# Reading an Interface: Nanobody Variants Against 7,8-Dihydroneopterin Aldolase

Target, 7,8-dihydroneopterin aldolase from an unclassified gammaproteobacterium (possibly one domain of it): MDKVFIKSLEVETIIGIWESEKKTKQKIILDIEISVDAKSASLKDTIDATINYQKVAERIIDFTSNSSFQLVETLAEAICEIILDEFLSKWVKVTVTKIKAVKDVSFVGVTIERTQEK

Starting nanobody, numbered sequentially along the chain: EVQLVESGGGLVRAGGSLRLSCAASLRIERGRMYIFGWFRQDPGKEREFVAAIYWRFGSTSYPDSVKGRFTISKDNARNAVYLQMNNLKPEDTAVYYCAVREVDLRTAGPDLYWGQGTQVTVSS

This is the structural model for those sequences.
Amino acid sequence: MDKVFIKSLEVETIIGIWESEKKTKQKIILDIEISVDAKSASLKDTIDATINYQKVAERIIDFTSNSSFQLVETLAEAICEIILDEFLSKWVKVTVTKIKAVKDVSFVGVTIERTQEK
Amino acid sequence: EVQLVESGGGLVRAGGSLRLSCAASLRIERGRMYIFGWFRQDPGKEREFVAAIYWRFGSTSYPDSVKGRFTISKDNARNAVYLQMNNLKPEDTAVYYCAVREVDLRTAGPDLYWGQGTQVTVSS
């Protein structure tokens, strides 16, 4: 499966269930993989023939930075819906990572994978 | 404007089963994410999460206290969600509330709507 990816996208957002987490933004890490047809895109060699990863990043940064979900799962589901609806992808995989949210653990998070419904 | 109407509550003996229904007076719109859920509450206590289902993808979530005993499901044609409750215990006695969280995918602004609740009583 051919994919465009965005790795280690850092965004500040309000996320968590604790009152301390609800008052200030924290940095999280997003990893996004989106299905594409790389062979067809390379034949035309134009941005219109593929997924514009700069526009994806900008859209997801804007959404995430303005969000205040409690759960990383909710944020991940919302990002999947945005990508499938607005970027015409058939498949998407999203990882949302919190940094040092658990004592002695550097990263915890969720990975979800979704496909367009027929 | 969003109305949620629960039904199916009642009195049941421990070990029994009940099926709750929640009918929603909303239209599923493009550009919004919908999460339906069930919560329960004893008098004087905070509402406790029981089950959730993401409307588009159908993924579900449960706390350990009900996992394996309760199942949330949906009916797209009826704009309805259900909670199948099996092997009921006296500690499951509560008022059960249907809820929907609507997330605007442009603004990230969530709205949360609640039903009026339905009583479930589990006798020993």

Every verdict on binding here rests on a predicted interface score, and the structures are modelled too; nothing is measured.

## 1. V103→N

**Problem.** V103 sits in the binder's CDR3, where it rests against the target's F69. The mutation V103→N swaps a greasy side chain for a polar one of similar size. What happens?

**Solution.** The variant is much less likely to bind, by the model, so the starting design remains the incumbent. N103 no longer has a position the model can settle on. The likely reason is polarity: an amide is a poor partner for the aromatic ring of F69.

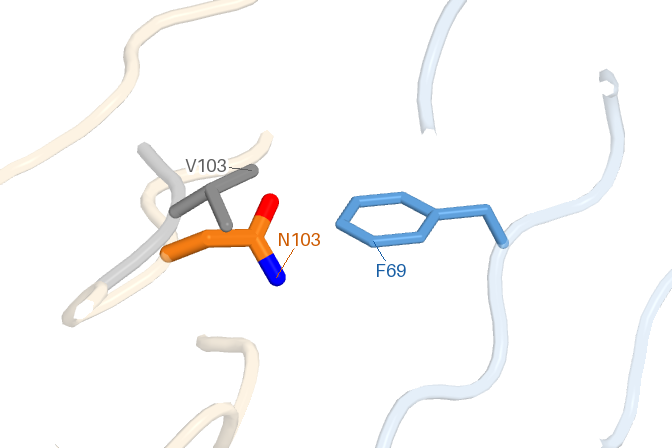
Close-up of V103→N beside target residue F69, with the old side chain gray, the new one orange and the target blue. Dashes in these pictures mark polar contacts in a single prediction; the discussion ignores those that don't recur across predictions.

## 2. R56→S with V103→I

**Problem.** In CDR2, the binder's R56 lies along target E81, forms salt bridges with E81 and D85, and hydrogen-bonds to Q116. This variant shortens it to serine and also makes V103→I, a slightly larger greasy residue facing F69. Does the pair help?

**Solution.** The pair is predicted to be damaging, and neither mutation is kept. S56 holds only a hydrogen bond to E81, while I103 still meets F69. Losing a positive charge among acidic residues probably hurts, although the pairing leaves each mutation's share unproven.

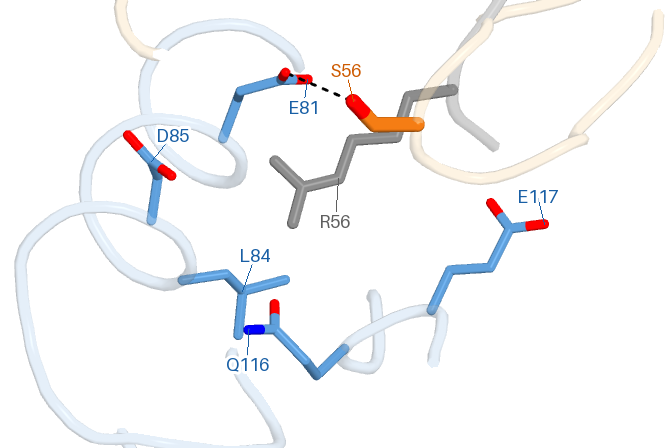
Close-up of R56→S with target residues E81, L84, D85, Q116 and E117.

## 3. F57→L

**Problem.** F57, also in CDR2, leans on the target's E81, L84 and R114. F57→L keeps the side chain greasy but removes the aromatic ring. Is the ring needed?

**Solution.** The model predicts that this mutation destabilizes the complex, so F57 stays. L57 reaches the same three target residues, so the contact list at this position doesn't explain the loss. The smaller, non-aromatic side chain may simply fill the site less well. Nearby, the binder's Y54 loses its hydrogen bond to T74, and R56 loses its salt bridge with E81.

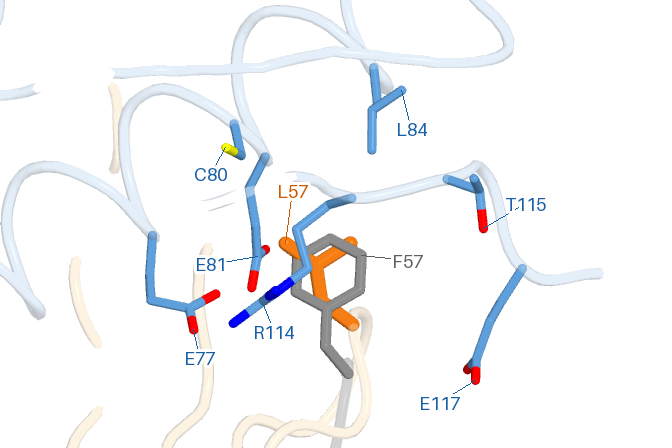
Close-up of F57→L with target residues E77, C80, E81, L84, R114, T115 and E117.

## 4. R32→Y with V103→I

**Problem.** R32 in CDR1 only grazes target E81. The variant replaces it with tyrosine and brings back V103→I at the contact with F69, this time with R56 intact. Better or worse than the incumbent?

**Solution.** The variant is more likely to bind, by the model, and becomes the new incumbent, carrying Y32 and I103. The listed contacts hardly move: Y32 still grazes E81, and I103 still meets F69. Isoleucine's extra bulk may suit the aromatic ring, but the two mutations arrive together, so neither can claim the gain.

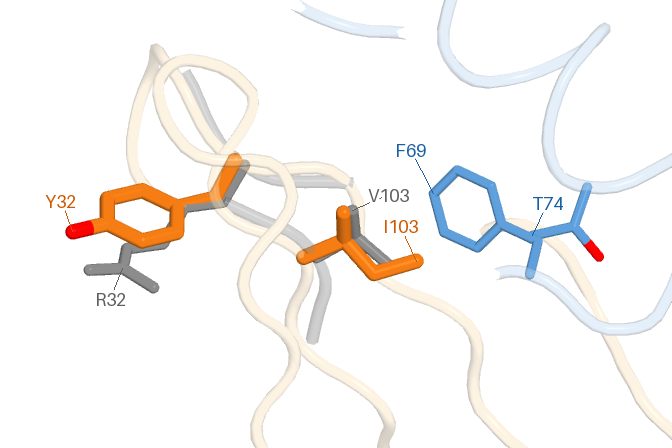
Close-up of V103→I and R32→Y with target residues F69 and T74.

## 5. M33→F with Y54→L

**Problem.** M33 in CDR1 nestles against the target's E77, A78 and E81. Y54 in CDR2 hydrogen-bonds to T74 and lies against E77. The variant puts phenylalanine at 33 and leucine at 54. Do two greasy replacements serve as well?

**Solution.** Together they are predicted to be severely damaging, and the incumbent stands. F33 actually gains neighbors, adding F69 and T74, while L54 keeps E77 but loses the hydrogen bond to T74. More contacts do not guarantee a better fit: the rigid ring may crowd its surroundings, as F57 and L105 each lose a contact. The blame can't be divided between the two mutations.

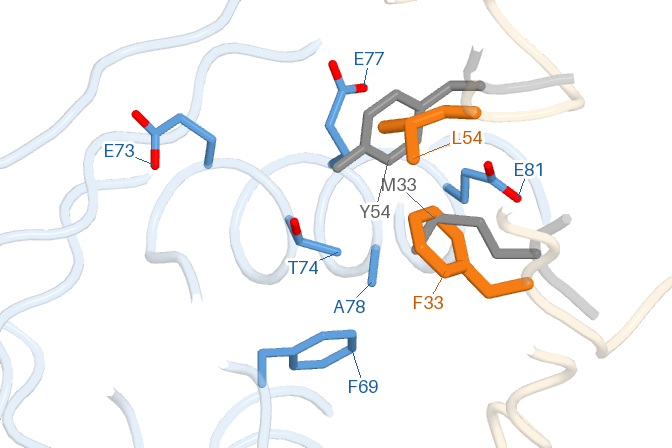
Close-up of M33→F and Y54→L with target residues F69, E73, T74, E77, A78 and E81.

## 6. Y32→F with I103→L

**Problem.** The incumbent's Y32 grazes E81, and its I103 rests on F69. Y32→F removes only a hydroxyl; I103→L keeps the size but moves the branch point. Are such small changes harmless?

**Solution.** No: the variant is less likely to bind, by the model, and is set aside. F32 still grazes E81, and L103 still meets F69, so the contacts don't account for the drop. A change in side-chain shape at 103 is one possible cause, the lost hydroxyl at 32 another.

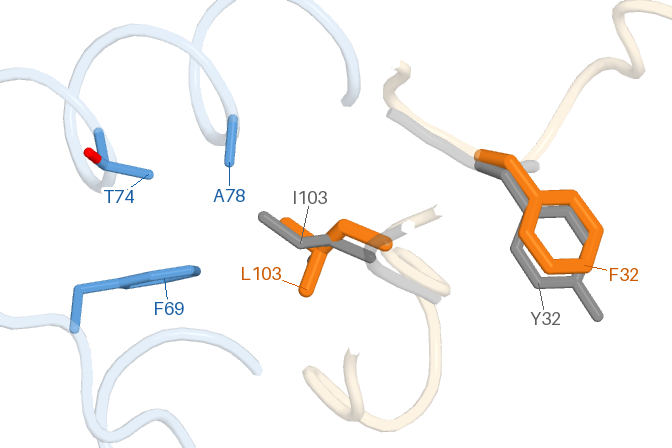
Close-up of I103→L and Y32→F with target residues F69, T74 and A78.

## 7. A108→V

**Problem.** A108 in CDR3 is a tiny side chain set against the target's F63 and S67. A108→V adds bulk. Does filling more space help?

**Solution.** The mutation is predicted to destabilize the complex, so alanine stays. V108 keeps both neighbors and adds N66, yet the prediction falls. Crowding is the likely explanation: this spot seems to have little room for a larger side chain.

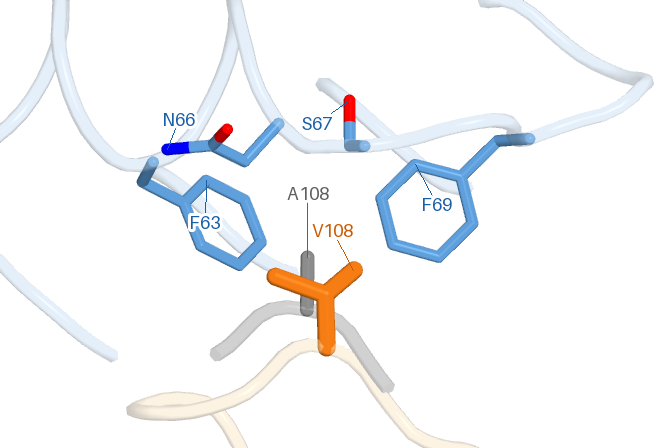
Close-up of A108→V with target residues F63, N66, S67 and F69.

## 8. Y32→G with S59→Q

**Problem.** Y32 grazes E81, while S59 in CDR2 hydrogen-bonds to E77. The variant strips position 32 to glycine and lengthens position 59 to glutamine, still polar and uncharged. What does the model make of it?

**Solution.** The pair is predicted to be damaging, and the incumbent is unchanged. Q59 keeps the hydrogen bond to E77, and G32 remains close to E81, but Y54 loses its hydrogen bond to T74. Removing the whole side chain at 32 may matter, though the pairing leaves that open.

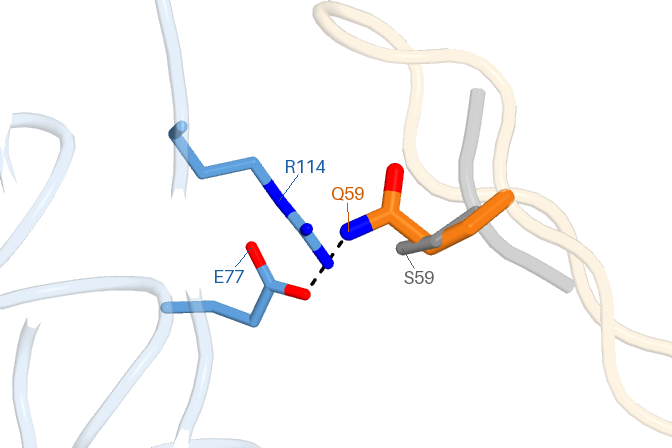
Close-up of S59→Q with target residues E77 and R114.

## 9. I35→V with T107→H

**Problem.** I35 in CDR1 lightly brushes T74, and T107 in CDR3 does the same to N66. One mutation trims a greasy side chain; the other installs a larger, aromatic one. Can such peripheral positions matter?

**Solution.** Apparently so: the variant is less likely to bind, by the model, and is not adopted. Both slight contacts disappear, although Y54 now leans on T74. These changes are too small to explain the result, and the two mutations can't be separated.

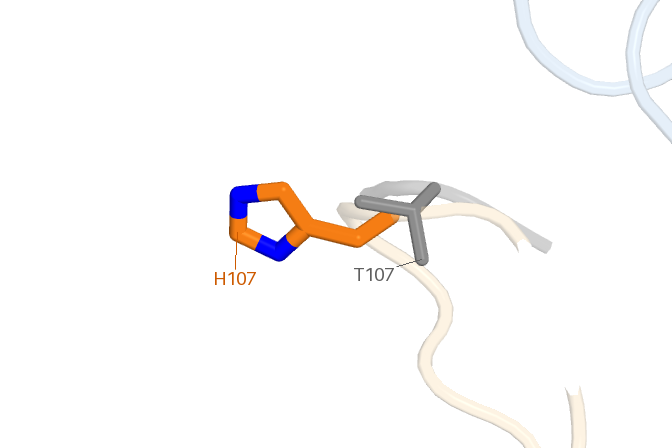
Close-up of T107→H, where no target residue is close enough to be drawn.

## 10. M33→N with L105→H

**Problem.** M33 lies against E77, A78 and E81. L105 in CDR3 sits among the target's F63, A78 and I82, and its backbone hydrogen-bonds to R59. Both greasy side chains now become polar. Does the interface hold?

**Solution.** The pair is predicted to destabilize the complex strongly, and is rejected. The model can't place N33 or H105 with confidence. Polar groups probably suit the greasy surroundings of L105 badly, but this variant alone can't say which mutation costs more.

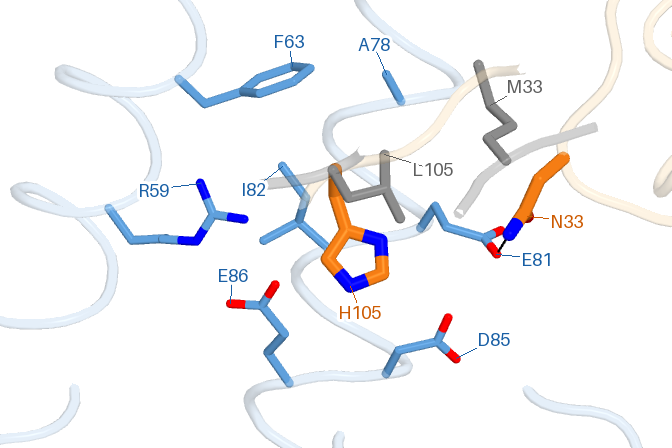
Close-up of L105→H and M33→N with target residues R59, F63, A78, E81, I82, D85 and E86.

## 11. R30→K with R56→S

**Problem.** In the incumbent, R30 in CDR1 only skims D85. R56 does far more: it forms salt bridges with E81, D85 and E117 and hydrogen-bonds to Q116. The variant makes R30→K and R56→S. How does it fare?

**Solution.** It is predicted to be damaging, so both arginines stay. K30 has no lasting target contact, and S56 keeps only a hydrogen bond to E81. The binder's R106 also loses its salt bridge with E86. Loss of charge at 56 is the natural suspect, as in the earlier R56→S pair, but again it doesn't act alone.

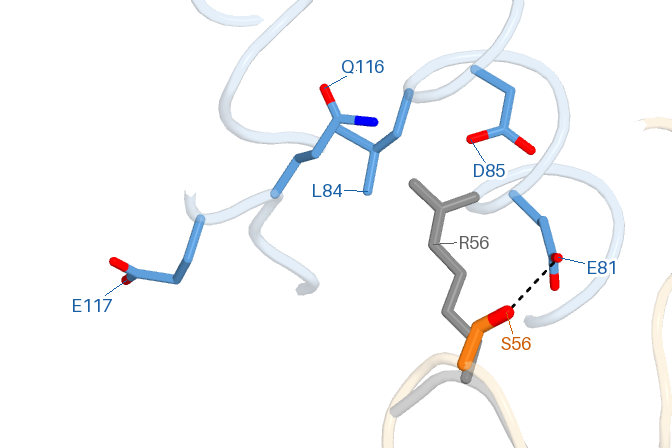
Close-up of R56→S with target residues E81, L84, D85, Q116 and E117.

## 12. M33→H

**Problem.** M33, against E77, A78 and E81, is now mutated by itself, to histidine. Can a polar aromatic ring replace a flexible greasy chain?

**Solution.** The variant is much less likely to bind, by the model, and methionine stays. H33 has no reliably modelled position. With no second mutation to share the blame, this shows that position 33 is itself sensitive, probably because it needs a greasy side chain.

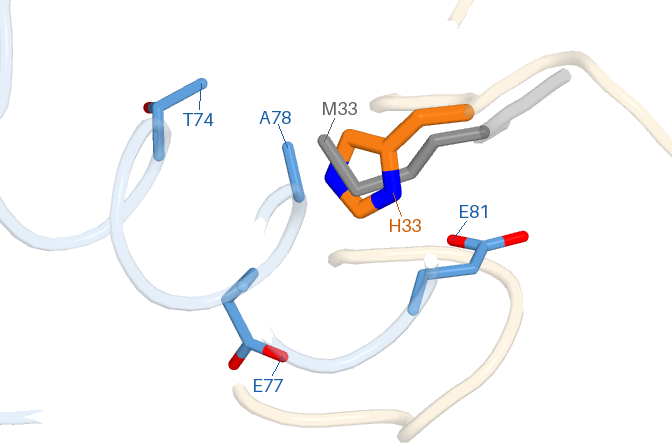
Close-up of M33→H with target residues T74, E77, A78 and E81.

## 13. P110→Q

**Problem.** P110, late in CDR3, has no lasting contact with the target. P110→Q exchanges a rigid ring for a longer, flexible polar chain. Does anything change?

**Solution.** The mutation is predicted to be advantageous, and Q110 joins the incumbent. It now rests against F69, near I103. The likely gain is reach: a longer side chain makes a contact where proline makes none.

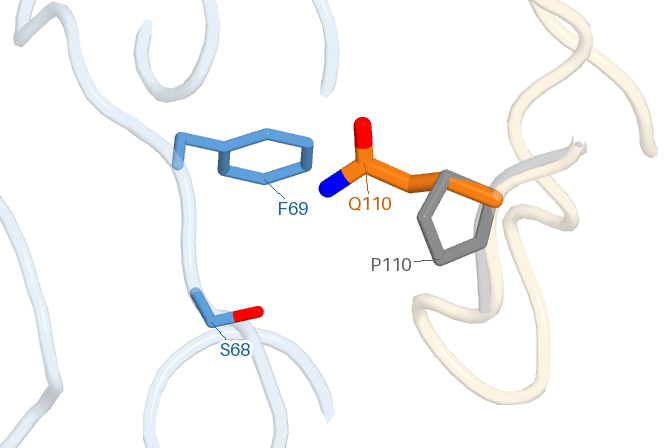
Close-up of P110→Q with target residues S68 and F69.

## 14. S59→R

**Problem.** S59 hydrogen-bonds to E77. S59→R brings length and a positive charge to the same spot. Is that an improvement?

**Solution.** The model predicts that it stabilizes the complex, and R59 enters the incumbent. The new arginine lies along both E73 and E77. No salt bridge is listed, but a positive charge near two acidic residues is plausibly favorable.

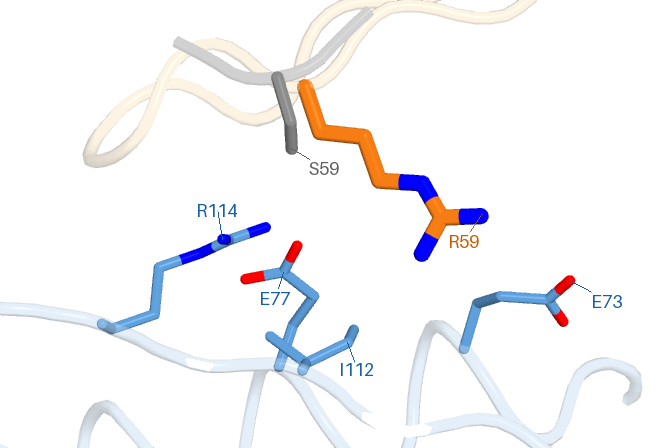
Close-up of S59→R with target residues E73, E77, I112 and R114.

## 15. R30→W

**Problem.** R30 skims D85. R30→W gives up its charge for a large aromatic surface. Which way does the prediction go?

**Solution.** Neither: the mutation is predicted to be tolerated, with binding about the same, and the incumbent keeps R30. W30 rests against D85 and E86. The added contact may be offset by the loss of a positive charge beside acidic residues.

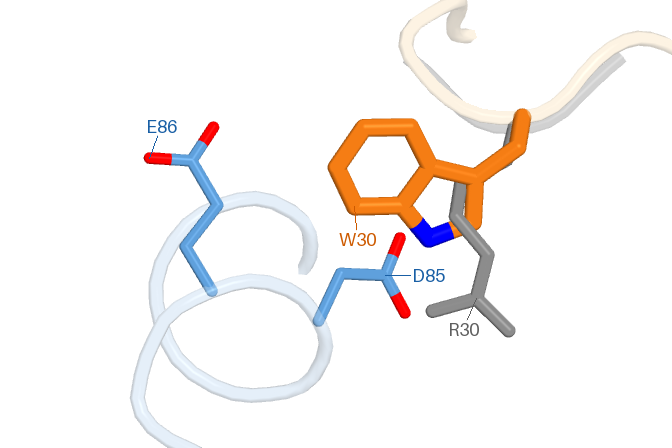
Close-up of R30→W with target residues D85 and E86.

## 16. R30→H

**Problem.** The same arginine, still only skimming D85, now becomes histidine, a smaller ring. Does size change the answer?

**Solution.** It does not; the variant is about as likely to bind as the incumbent, by the model, and R30 stays. H30 leans on D85, while R106 loses its salt bridge with E86. Position 30 seems permissive, perhaps because its arginine does little to begin with.

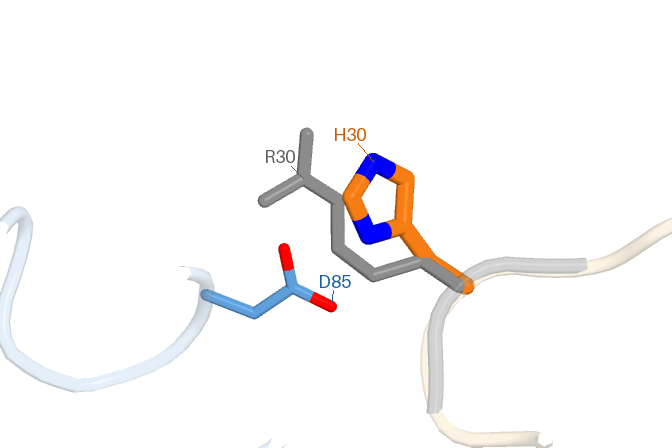
Close-up of R30→H with target residue D85.

## 17. D104→T with R106→K

**Problem.** In CDR3, D104 grazes F63. R106 forms a salt bridge with E86 but also sits close to the target's R59, a like charge. The variant makes D104→T and R106→K. What is the net effect?

**Solution.** The pair is predicted to be tolerated, with no clear change, and is not carried forward. T104 still grazes F63. K106 gives up the salt bridge and only skims R59 and D62. That bridge may add little if repulsion from R59 offsets it.

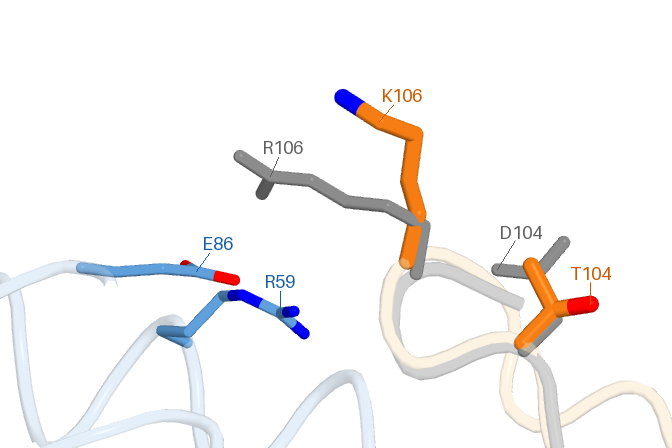
Close-up of R106→K and D104→T with target residues R59 and E86.

## The design that emerges

The best design carries R32→Y, V103→I, P110→Q and S59→R, and is far more likely to bind than the starting nanobody, by the model.

Final nanobody: EVQLVESGGGLVRAGGSLRLSCAASLRIERGYMYIFGWFRQDPGKEREFVAAIYWRFGRTSYPDSVKGRFTISKDNARNAVYLQMNNLKPEDTAVYYCAVREIDLRTAGQDLYWGQGTQVTVSS

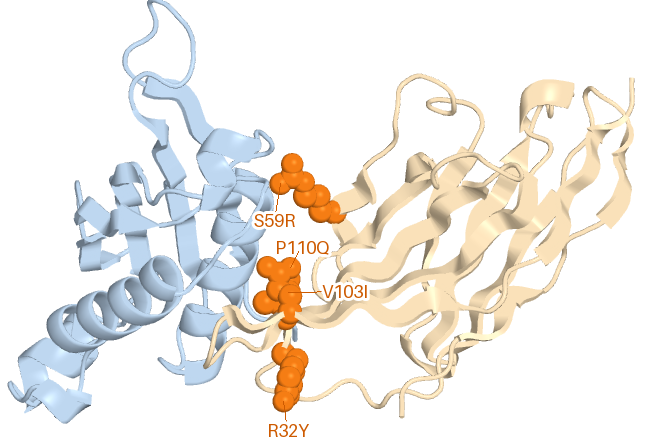
The whole final complex, with the target pale blue, the binder pale orange and the side chains that differ from the start shown as orange spheres.

## What this target wants from a binder

The predictions favor greasy side chains at the center. Position 33 wants methionine: histidine alone is severely damaging, and asparagine and phenylalanine fail in pairs. Position 105 probably wants leucine, though it is tested only alongside M33→N. Position 103, facing F69, suits valine or isoleucine and rejects asparagine; leucine there remains doubtful. Position 57 favors phenylalanine over leucine, and position 108 favors small alanine over valine.

Around this core, the target's acidic residues favor positive charge. Arginine at 59 helps beside E73 and E77, and arginine at 56 appears valuable near E81, D85 and E117, since both variants that lose it do worse, each with a second mutation. Glutamine at 110 adds a useful contact with F69. Positions 30 and 106 look more forgiving, and the role of position 32 is unresolved.

What to avoid is polar replacement in the greasy core, extra bulk at 108, and judging a mutation by its number of contacts alone.